Antibody Fv designs against an OmpR/PhoB-type domain

The target is an OmpR/PhoB-type domain-containing protein from Actinomycetota: MQRRGRGAPEEVPSITVGSLVINPQQRDVRLDGVPIRLTRREFDVLAYLAGRVGRVVSRRELLTQVWQQDRIGEEQTIDVHISWLRRKLGETAAAPRFLHTVRGVGVKLVEPE

The starting antibody, with its heavy and light chains each numbered sequentially: VH: QVQLQQSGPRLVRPSQTLSLTCAISGDSISNTAVMWSWIRQSPSRGLEWLGRTQYDGKFSNYYAVSVKSRITVNPDTSRNQFTLQLNSVTPEDTALYYCARETFGRPTNYFLDYWGQGTLVTVSS VL: QSALTQPASVSGSPGQSITISCTGTSSDIFDLDSLSWYQQHPDKAPKVLLYDVSKRPSGVSSRFSGSKSGNTASLTISGLQAEDQADYHCSSDANDGSWVFGGGTKLTVL

Here is the predicted structure of the unmutated complex.
Amino acid sequence: MQRRGRGAPEEVPSITVGSLVINPQQRDVRLDGVPIRLTRREFDVLAYLAGRVGRVVSRRELLTQVWQQDRIGEEQTIDVHISWLRRKLGETAAAPRFLHTVRGVGVKLVEPE
Amino acid sequence: QVQLQQSGPRLVRPSQTLSLTCAISGDSISNTAVMWSWIRQSPSRGLEWLGRTQYDGKFSNYYAVSVKSRITVNPDTSRNQFTLQLNSVTPEDTALYYCARETFGRPTNYFLDYWGQGTLVTVSS
Amino acid sequence: QSALTQPASVSGSPGQSITISCTGTSSDIFDLDSLSWYQQHPDKAPKVLLYDVSKRPSGVSSRFSGSKSGNTASLTISGLQAEDQADYHCSSDANDGSWVFGGGTKLTVL
């Protein structure tokens, strides 16, 4: 592990998923080295999934953990944010790369093949 | 050039279904880079987004909470158009209705770049 | 009641600059970084002027500019012309994927 010079602030490690790099401390996201501009909630969803790469996360879990909500019927919010994230990552639901829907279960973030 | 042409009845009686059509030229209802929406405008509520249909291998619909129990947006690929159906209308549904295209501005978020000409729908006995 | 608040009206004389504000009342509903502005002449559909606070689509005059500070976005029209007399709406996407519009501002050119 490479260390910065003495006296530098402790850094929270970036999360790398293939060409996608997420910096939780600075709330910064890059794809192939290019910054991607996300809304606050888009970033929070992406970061949550990036902490659980390969795991399927349910819509309910995202609502409770990212939105702090437990109301029935709010899952449209999740579907919309996944759709927006996909487009900003340069993919579609029909041709997924990073974000995969598992029908009836939830969504996962994976390293593309 | 993209154009959105609206059609449908201008007078609807209370408790009936409001139905409007938006025909698309210069683009496809199945364009995966955009989404297709209905918006209405009234003096009391201003501009109010109602819902959208989006194609990404299949059509998905998203609706405003205020109308979710009464609204359906129906895409029609063979005619390159989409319809608004709003059930159980009341005089409060009287408004100028627009269809519009939502597009992705790089590197940014969506905006409504093409709008239909508008259809004033009056709900009264 | 809109979550985006605009003044009901503003006025200016030809050649002046004017500014129309749009203030968010809750960050839980929307992100002002994605705010757009629409111009609407009488009996016409809205037309997009700015998106992403300050970005102009092709064909929109550089007389229209946008900025934000805190929870307030601003549309500035420089070199005011008679044809700028119209309604102006701000808008942002909401957390649930819907759109939220401000109440609109009527600009009168004196």
């Amino acid at each position: 592990m490479q260390r910065r010079g003495r006296g530098a602030p402790e850094e929270v490690p970036s999360i790398t998923v293939g060409s996608l790099v997420i910096n939780p401390q600075q709330r910064d996201v890059r794809l192939d080295g290019v910054p991607i501009r996300l809304t606050r909630r888009e970033f929070d969803v992406l970061a949550y999934l990036a902490g659980r790469v390969g795991r399927v996360v349910s819509r309910r879990e995202l609502l409770t953990q990212v939105w702090q909500q437990d109301r029935i019927g709010e899952e449209q919010t999740i579907d919309v944010h996944i759709s927006w994230l996909r487009r900003k990552l340069g993919e579609t639901a029909a041709a997924p790369r990073f974000l995969h829907t598992v029908r009836g279960v939830g969504v996962k973030l994976v390293e593309p093949e | 050039q993209v154009q959105l042409q609206q059609s449908g009845p201008r007078l609807v009686r209370p408790s009936q279904t409001l139905s409007l059509t938006c025909a698309i030229s210069g683009d496809s209802i199945s364009n995966t880079a955009v989404m297709w929406s209905w918006i209405r405008q009234s003096p009391s509520r201003g501009l109010e987004w109602l819902g959208r249909t989006q194609y990404d291998g299949k059509f998905s619909n998203y609706y405003a909470v205020s109308v979710k129990s009464r609204i359906t947006v129906n895409p029609d690929t063979s005619r390159n158009q989409f319809t608004l159906q709003l059930n159980s209308v009341t005089p409060e549904d009287t408004a100028l209705y627009y269809c519009a295209r939502e597009t992705f501005g790089r590197p940014t978020n969506y905006f409504l770049d093409y709008w239909g000409q508008g259809t004033l729908v009056t709900v009264s006995s | 009641q809109s979550a985006l608040t605009q003044p009901a009206s503003v006025s200016g004389s030809p050649g002046q600059s004017i500014t129309i504000s749009c203030t968010g009342t809750s960050s839980d509903i929307f992100d002002l970084d994605s705010l757009s502005w629409y111009q609407q002449h009488p009996d016409k559909a809205p037309k997009v002027l700015l998106y992403d606070v300050s970005k102009r689509p092709s064909g929109v005059s550089s007389r229209f500019s946008g900025s934000k500070s805190g929870n307030t976005a601003s549309l500035t029209i420089s070199g005011l012309q008679a044809e700028d007399q119209a309604d102006y709406h701000c808008s942002s996407d909401a957390n649930d994927g819907s759109w939220v519009f401000g109440g609109g501002t009527k600009l009168t050119v004196l």

Every structure and effect described here comes from a computer prediction, and none has been measured.

1. Would heavy Pro107Thr, in CDR-H3, be predicted to bind better or worse than the starting design? Far better, and it becomes the running best. Proline only grazes target Arg37, and threonine only grazes target Pro35 and Arg37. Next door, however, heavy Arg106 gains a backbone-to-backbone hydrogen bond with target Arg37. The heavy Tyr55 backbone also bonds to target Arg87, and light Asp31 settles against target Arg40. Proline restricts the backbone, so removing it plausibly lets the loop fit the target.

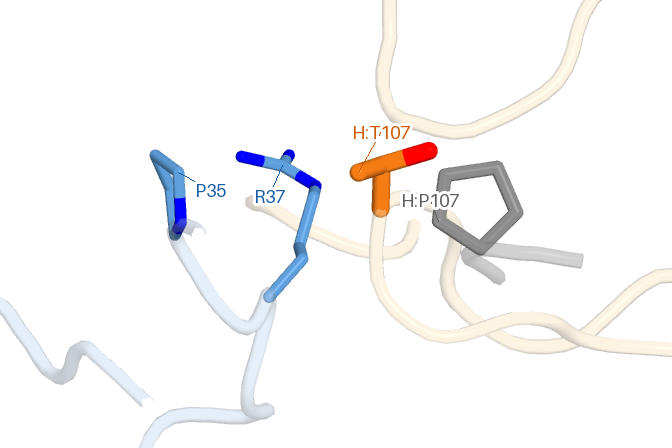
Heavy Pro107Thr beside target Pro35 and Arg37, with the old side chain gray, the new one orange and target residues blue. These views use one predicted model apiece and draw its polar contacts as dashes; only those that persist from model to model count as bonds in the text.

2. Would light Lys55Phe, in CDR-L2, bind less well than the running best? Yes, less well in the prediction, so lysine stays. Neither side chain holds a steady contact with the target, and the design falls behind despite a new salt bridge between heavy Lys68 and target Glu74. The contacts do not explain this loss.

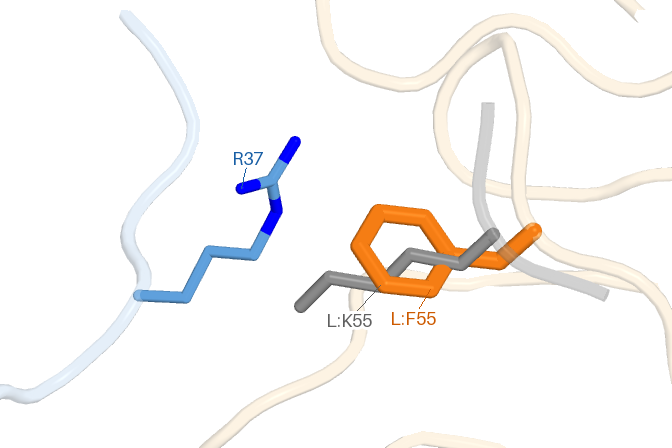
Light Lys55Phe, shown with target Arg37.

3. Is predicted binding enhanced by light Asp28Tyr, in CDR-L1? No, it is essentially unaltered, and the swap is not kept. Aspartate brushes target Arg41, while tyrosine finds no lasting partner. An acid near an arginine can be useful, but such a faint contact seems to contribute little.

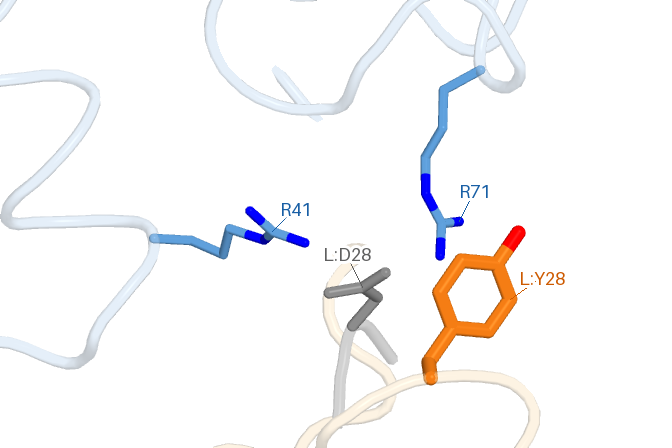
Light Asp28Tyr, shown with target Arg41 and Arg71.

4. How should heavy Thr107His rank against the running best? Level with it in predicted binding, so threonine stays. Histidine turns a glancing contact into a hydrogen bond to the backbone of target Pro35. Heavy Asp56 gains a salt bridge with target Arg87 and the light Ser27 backbone bonds to target Arg40, while heavy Tyr110 loses its packing against target Lys88. That such different side chains do equally well suggests the earlier gain comes from removing proline.

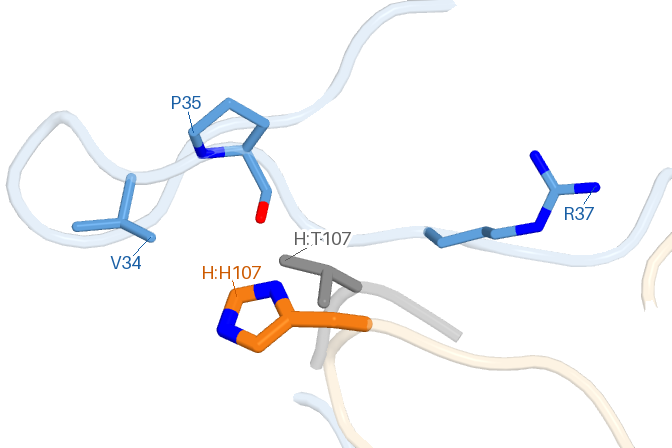
Heavy Thr107His, shown with target Val34, Pro35 and Arg37.

5. Is modelled binding preserved, improved or reduced following heavy Tyr55Gln, in CDR-H2? Preserved, and the running best keeps tyrosine. Either residue bonds to target Arg87 through its backbone, which probably explains why the ring is dispensable. Nearby, heavy Asp56 trades packing against target Thr92 for a hydrogen bond to target Ser83, and heavy Gln54 no longer rests on target Arg87.

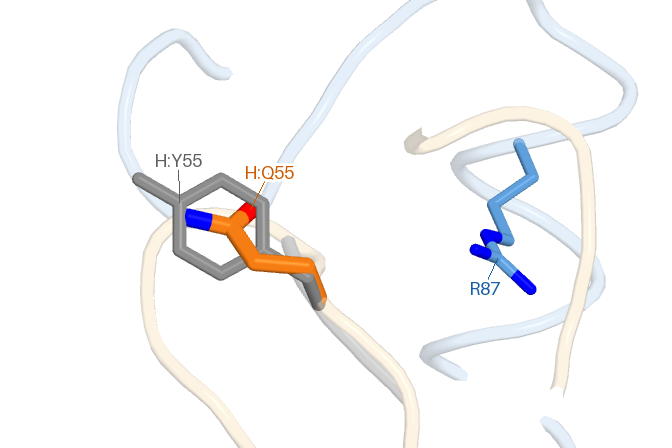
Heavy Tyr55Gln, shown with target Arg87.

6. Would light Gly97Arg, in CDR-L3, disrupt binding? Yes, binding is predicted to weaken, so glycine stays. Glycine lies just within reach of Val80, His81 and Trp84 on a target helix, and arginine presses against all of them. More contact need not mean a better fit: a long, charged side chain probably crowds this largely nonpolar patch.

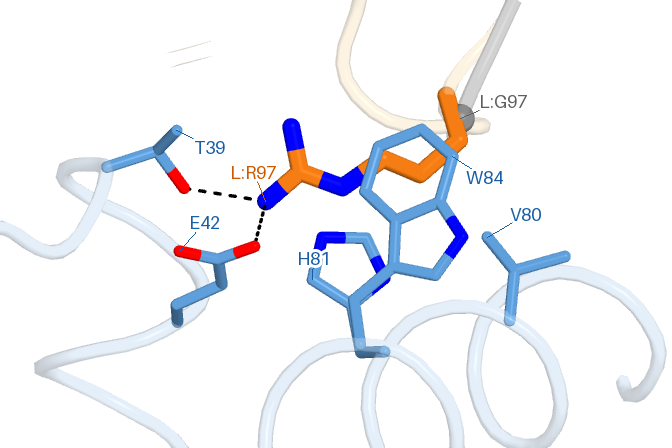
Light Gly97Arg, shown with target Thr39, Glu42, Val80, His81 and Trp84.

7. Would a design combining heavy Arg106Glu and light Asp28Gln bind better or worse than the running best? Far worse, by prediction, and neither swap is kept. In CDR-H3, heavy Arg106 lies against target Ile36 and pairs backbones with target Arg37, whereas glutamate does neither. Light Gln28 loses aspartate's faint touch on target Arg41. Farther off, heavy Gln54 and Tyr55 lose contacts with target Arg87, and heavy Tyr110 loses its hydrogen bond to target Glu42. Since light position 28 tolerates tyrosine, the charge reversal is the likelier cause, but it is not tested alone.

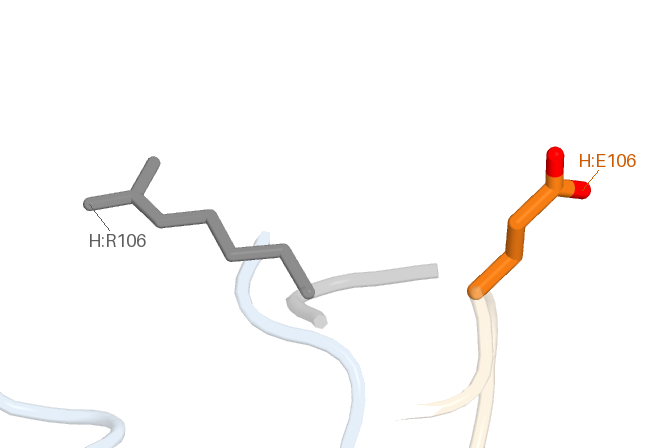
Heavy Arg106Glu, with the old binder laid onto the new pose and no target residue close enough to draw.

8. Would light Phe30Asp, in CDR-L1, bind less well than the running best? No, it is expected to bind better, and it is carried forward. Phenylalanine has no steady partner, whereas aspartate nestles against target Arg40 and Arg41 and forms a salt bridge with the latter. Light Asp31 gives up a hydrogen bond to the target Arg40 backbone. A small, polar residue seems to suit this positively charged stretch of helix better than an idle hydrophobic ring.

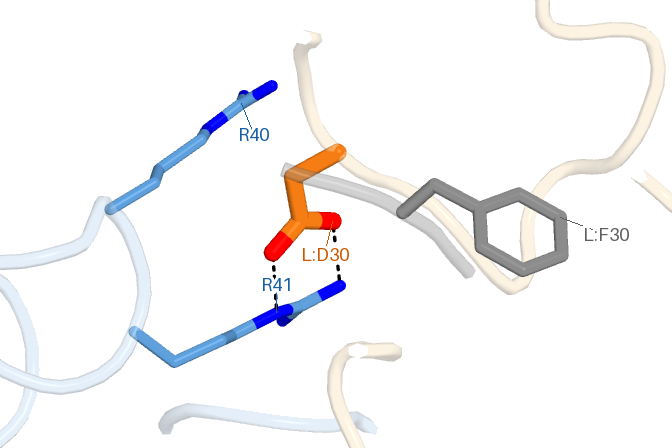
Light Phe30Asp, shown with target Arg40 and Arg41.

9. Is predicted binding enhanced by heavy Gln54Tyr together with light Asp93Leu? Yes, greatly, and both join the running best. In CDR-H2, glutamine bonds to target Ser83 and leans on Arg87, while tyrosine covers target Val80 and Ser83 and bonds to the Val80 backbone. In CDR-L3, aspartate skims target Thr39, while leucine sits against target Trp84. Heavy Met35 also gains packing with target Val80, as does heavy Phe104 with target Trp84, and heavy Tyr110 bonds to target Lys88. Better burial of the helix's hydrophobic face is a likely reason, though neither swap can be credited alone.

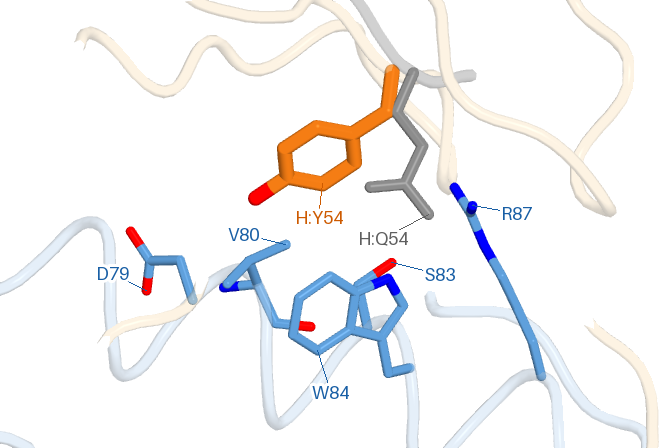
Heavy Gln54Tyr, shown with target Asp79, Val80, Ser83, Trp84 and Arg87.

10. Where should light Asp30Gln rank against the running best? Level with it in computed binding, so aspartate stays. By now that aspartate forms salt bridges with both target Arg40 and Arg41, and glutamine holds neither. Neighbours may compensate: light Asp31 meets target Arg40, and light Asp33 shifts from target Arg37 to Thr39 and Arg40. The salt bridges thus look dispensable here, and the gain in design 8 may owe something to shedding phenylalanine.

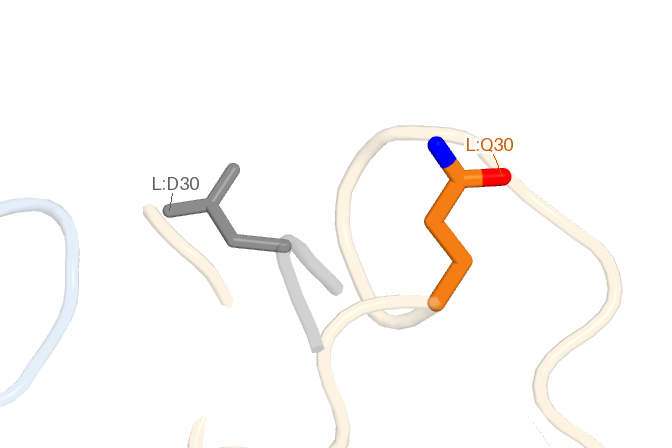
Light Asp30Gln, with the old binder laid onto the new pose and no target residue near enough to draw.

11. Is binding preserved, improved or reduced following heavy Thr32Tyr and heavy Gly57Asn? It is predicted to be preserved, and neither swap is kept. In CDR-H1, tyrosine retains threonine's backbone bond to target Arg87 and its contact with Thr92, adding packing against target Arg87 and Glu91 and hydrogen bonds to their backbones. In CDR-H2, asparagine rests on target Ala94, which glycine hardly reaches. The richer contacts around this target loop bring no evident benefit, and they do not reveal why.

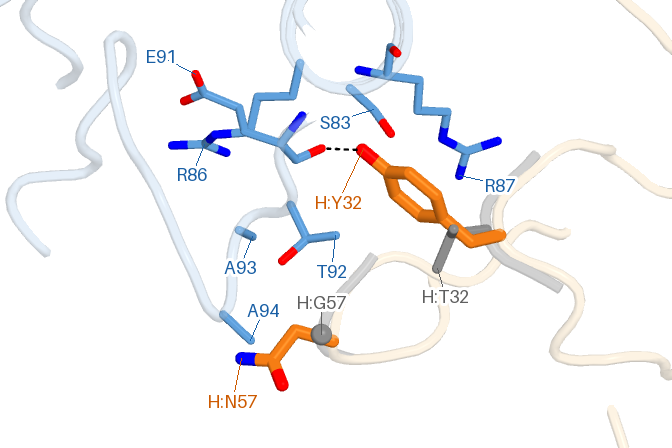
Heavy Thr32Tyr and Gly57Asn, shown with target residues including Arg87, Glu91, Thr92 and Ala94.

12. Would heavy Asn109Thr, in CDR-H3, disrupt binding? No, modelled binding looks undisturbed, though asparagine stays. Both residues lie against target Arg37, but threonine lacks the hydrogen bond to target Lys88, and light Asp52 loses its packing against target Arg37. The missing bond may matter little because heavy Tyr110 also engages that lysine.

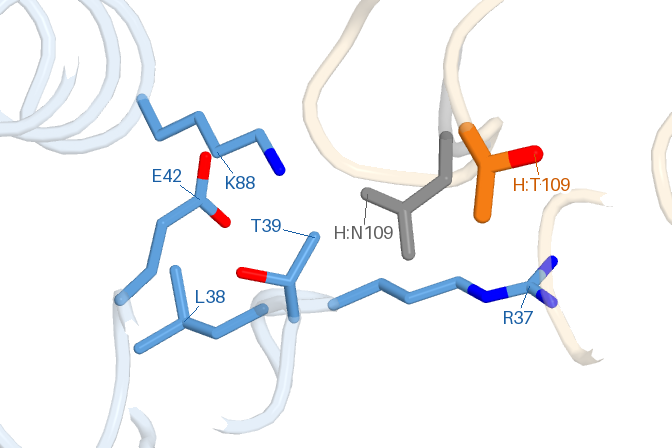
Heavy Asn109Thr, shown with target Arg37, Leu38, Thr39, Glu42 and Lys88.

13. Would light Gly97Val bind better or worse than the running best? Far worse in the prediction, and glycine again stays. Valine pushes against target Val80, His81 and Trp84, which glycine only brushes. Heavy Met35 loses its packing against target Val80, heavy Tyr54 loses its bond to that residue's backbone while gaining contact with target Arg87, and heavy Thr32 leaves target Thr92. With both a charged and a hydrophobic replacement faring poorly, lack of room is the likely problem.

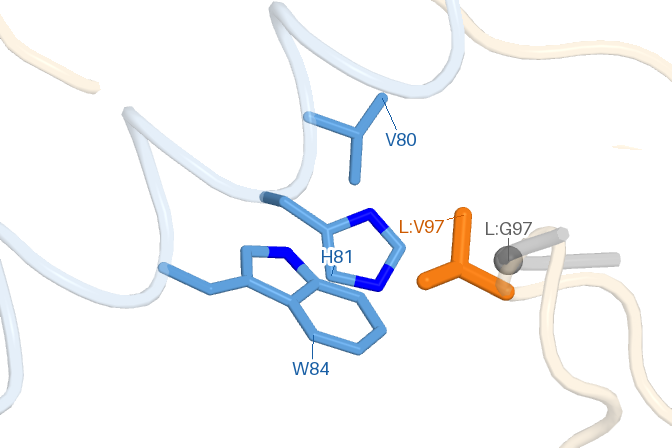
Light Gly97Val, shown with target Val80, His81 and Trp84.

14. Would heavy Gly105Ile, in CDR-H3, bind less well than the running best? No, it is expected to bind about as well, and the swap is left behind. Glycine grazes target Lys88, while isoleucine makes no stable contact, and light Asp52 loses its packing against target Arg37. Unlike light position 97, this site appears to have room for a side chain, without rewarding this one.

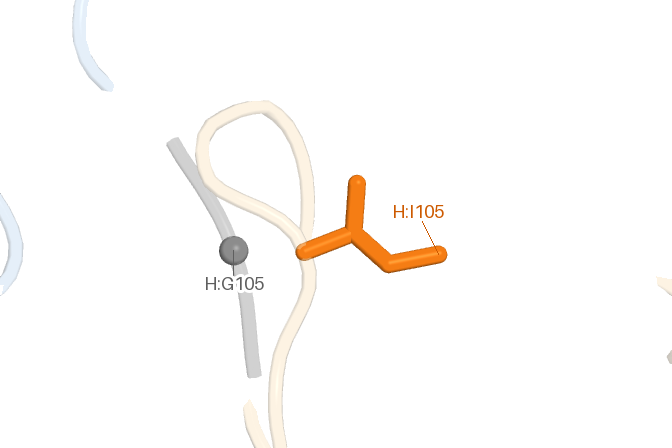
Heavy Gly105Ile, with no target residue close enough to draw.

15. Is predicted binding enhanced by heavy Asp56Leu together with light Asp30Trp? No, it is sharply diminished, and both aspartates stay. In CDR-H2, heavy Asp56 hydrogen-bonds to target Ser83 and the Ala93 backbone. Leucine touches target Ser83, Arg86, Arg87 and Thr92, but its side chain cannot make those bonds. Light Trp30 replaces the salt bridges to target Arg40 and Arg41 with a faint touch on Arg40, and heavy Phe104 comes off target Trp84. Lost hydrogen bonds, the return of an aromatic ring at light position 30, or both could be responsible.

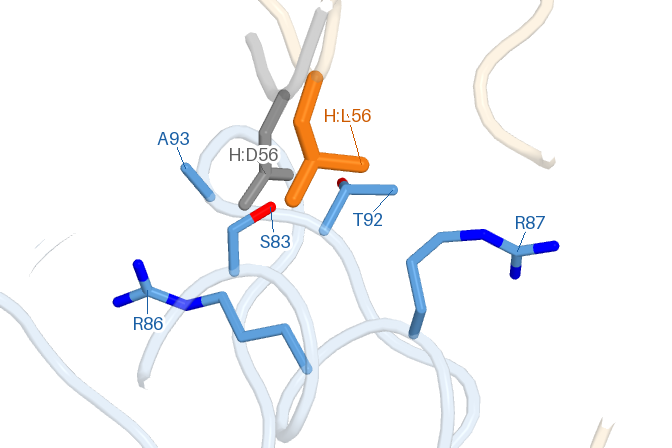
Heavy Asp56Leu, shown with target Ser83, Arg86, Arg87, Thr92 and Ala93.

16. Would heavy Tyr55Gly disrupt binding? No, computed binding looks undisturbed, and the running best stands. Glycine loses the backbone hydrogen bond to target Arg87, while heavy Arg106 gains contact with target Lys88. Taken with design 5, this suggests that neither the ring nor that bond is essential.

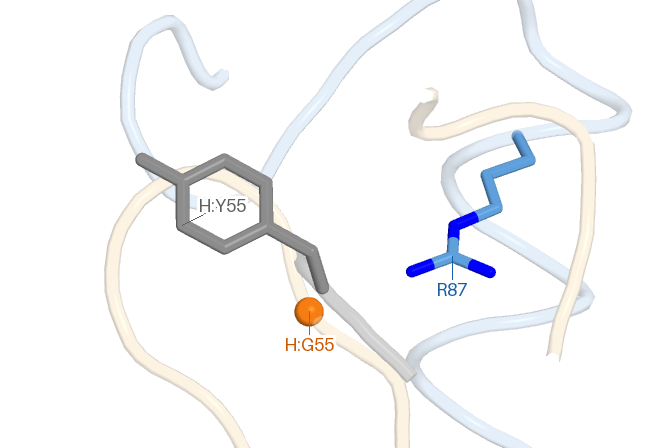
Heavy Tyr55Gly, shown with target Arg87.

The best design overall carries heavy Gln54Tyr and Pro107Thr with light Phe30Asp and Asp93Leu, and is predicted to bind far better than the start: VH: QVQLQQSGPRLVRPSQTLSLTCAISGDSISNTAVMWSWIRQSPSRGLEWLGRTYYDGKFSNYYAVSVKSRITVNPDTSRNQFTLQLNSVTPEDTALYYCARETFGRTTNYFLDYWGQGTLVTVSS VL: QSALTQPASVSGSPGQSITISCTGTSSDIDDLDSLSWYQQHPDKAPKVLLYDVSKRPSGVSSRFSGSKSGNTASLTISGLQAEDQADYHCSSLANDGSWVFGGGTKLTVL

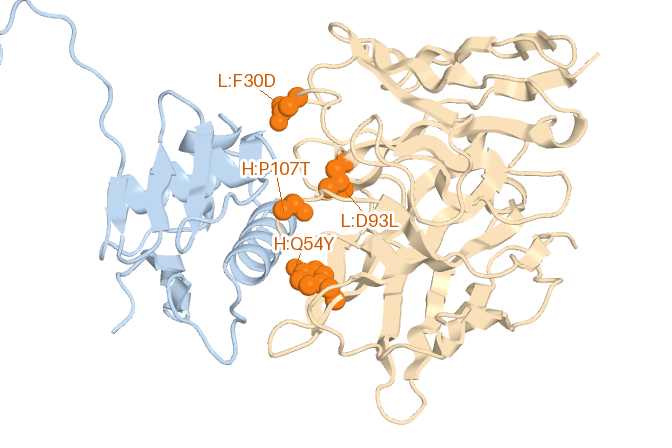
The whole final complex, with the target pale blue, the binder pale orange and side chains that differ from the start as orange spheres.

What, then, does this target want from a binder? The predictions favor close cover of the target helix around Val80 and Trp84. Tyrosine at heavy 54 and leucine at light 93, tested only as a pair, provide it alongside heavy Met35, Tyr62, Phe104 and Tyr110. Glycine at light 97 appears to leave the room this fit needs.

Along the target loop at Arg37, the predictions favor a CDR-H3 that can pair backbones through heavy Arg106, with threonine or histidine rather than proline at heavy 107. Polar residues complete the modelled interface: light Asp52 forms a salt bridge with target Arg37, heavy Asp56 bonds to target Ser83 and Ala93, and light Asp30 meets target Arg40 and Arg41, although glutamine serves about as well there.

The predictions disfavor added bulk at light 97 and phenylalanine at light 30 or 55. They also caution against glutamate at heavy 106, leucine at heavy 56 and tryptophan at light 30, each seen only in a paired swap. Heavy positions 55, 105 and 109 tolerate the changes tried, and extra contacts alone are no assurance of better predicted binding.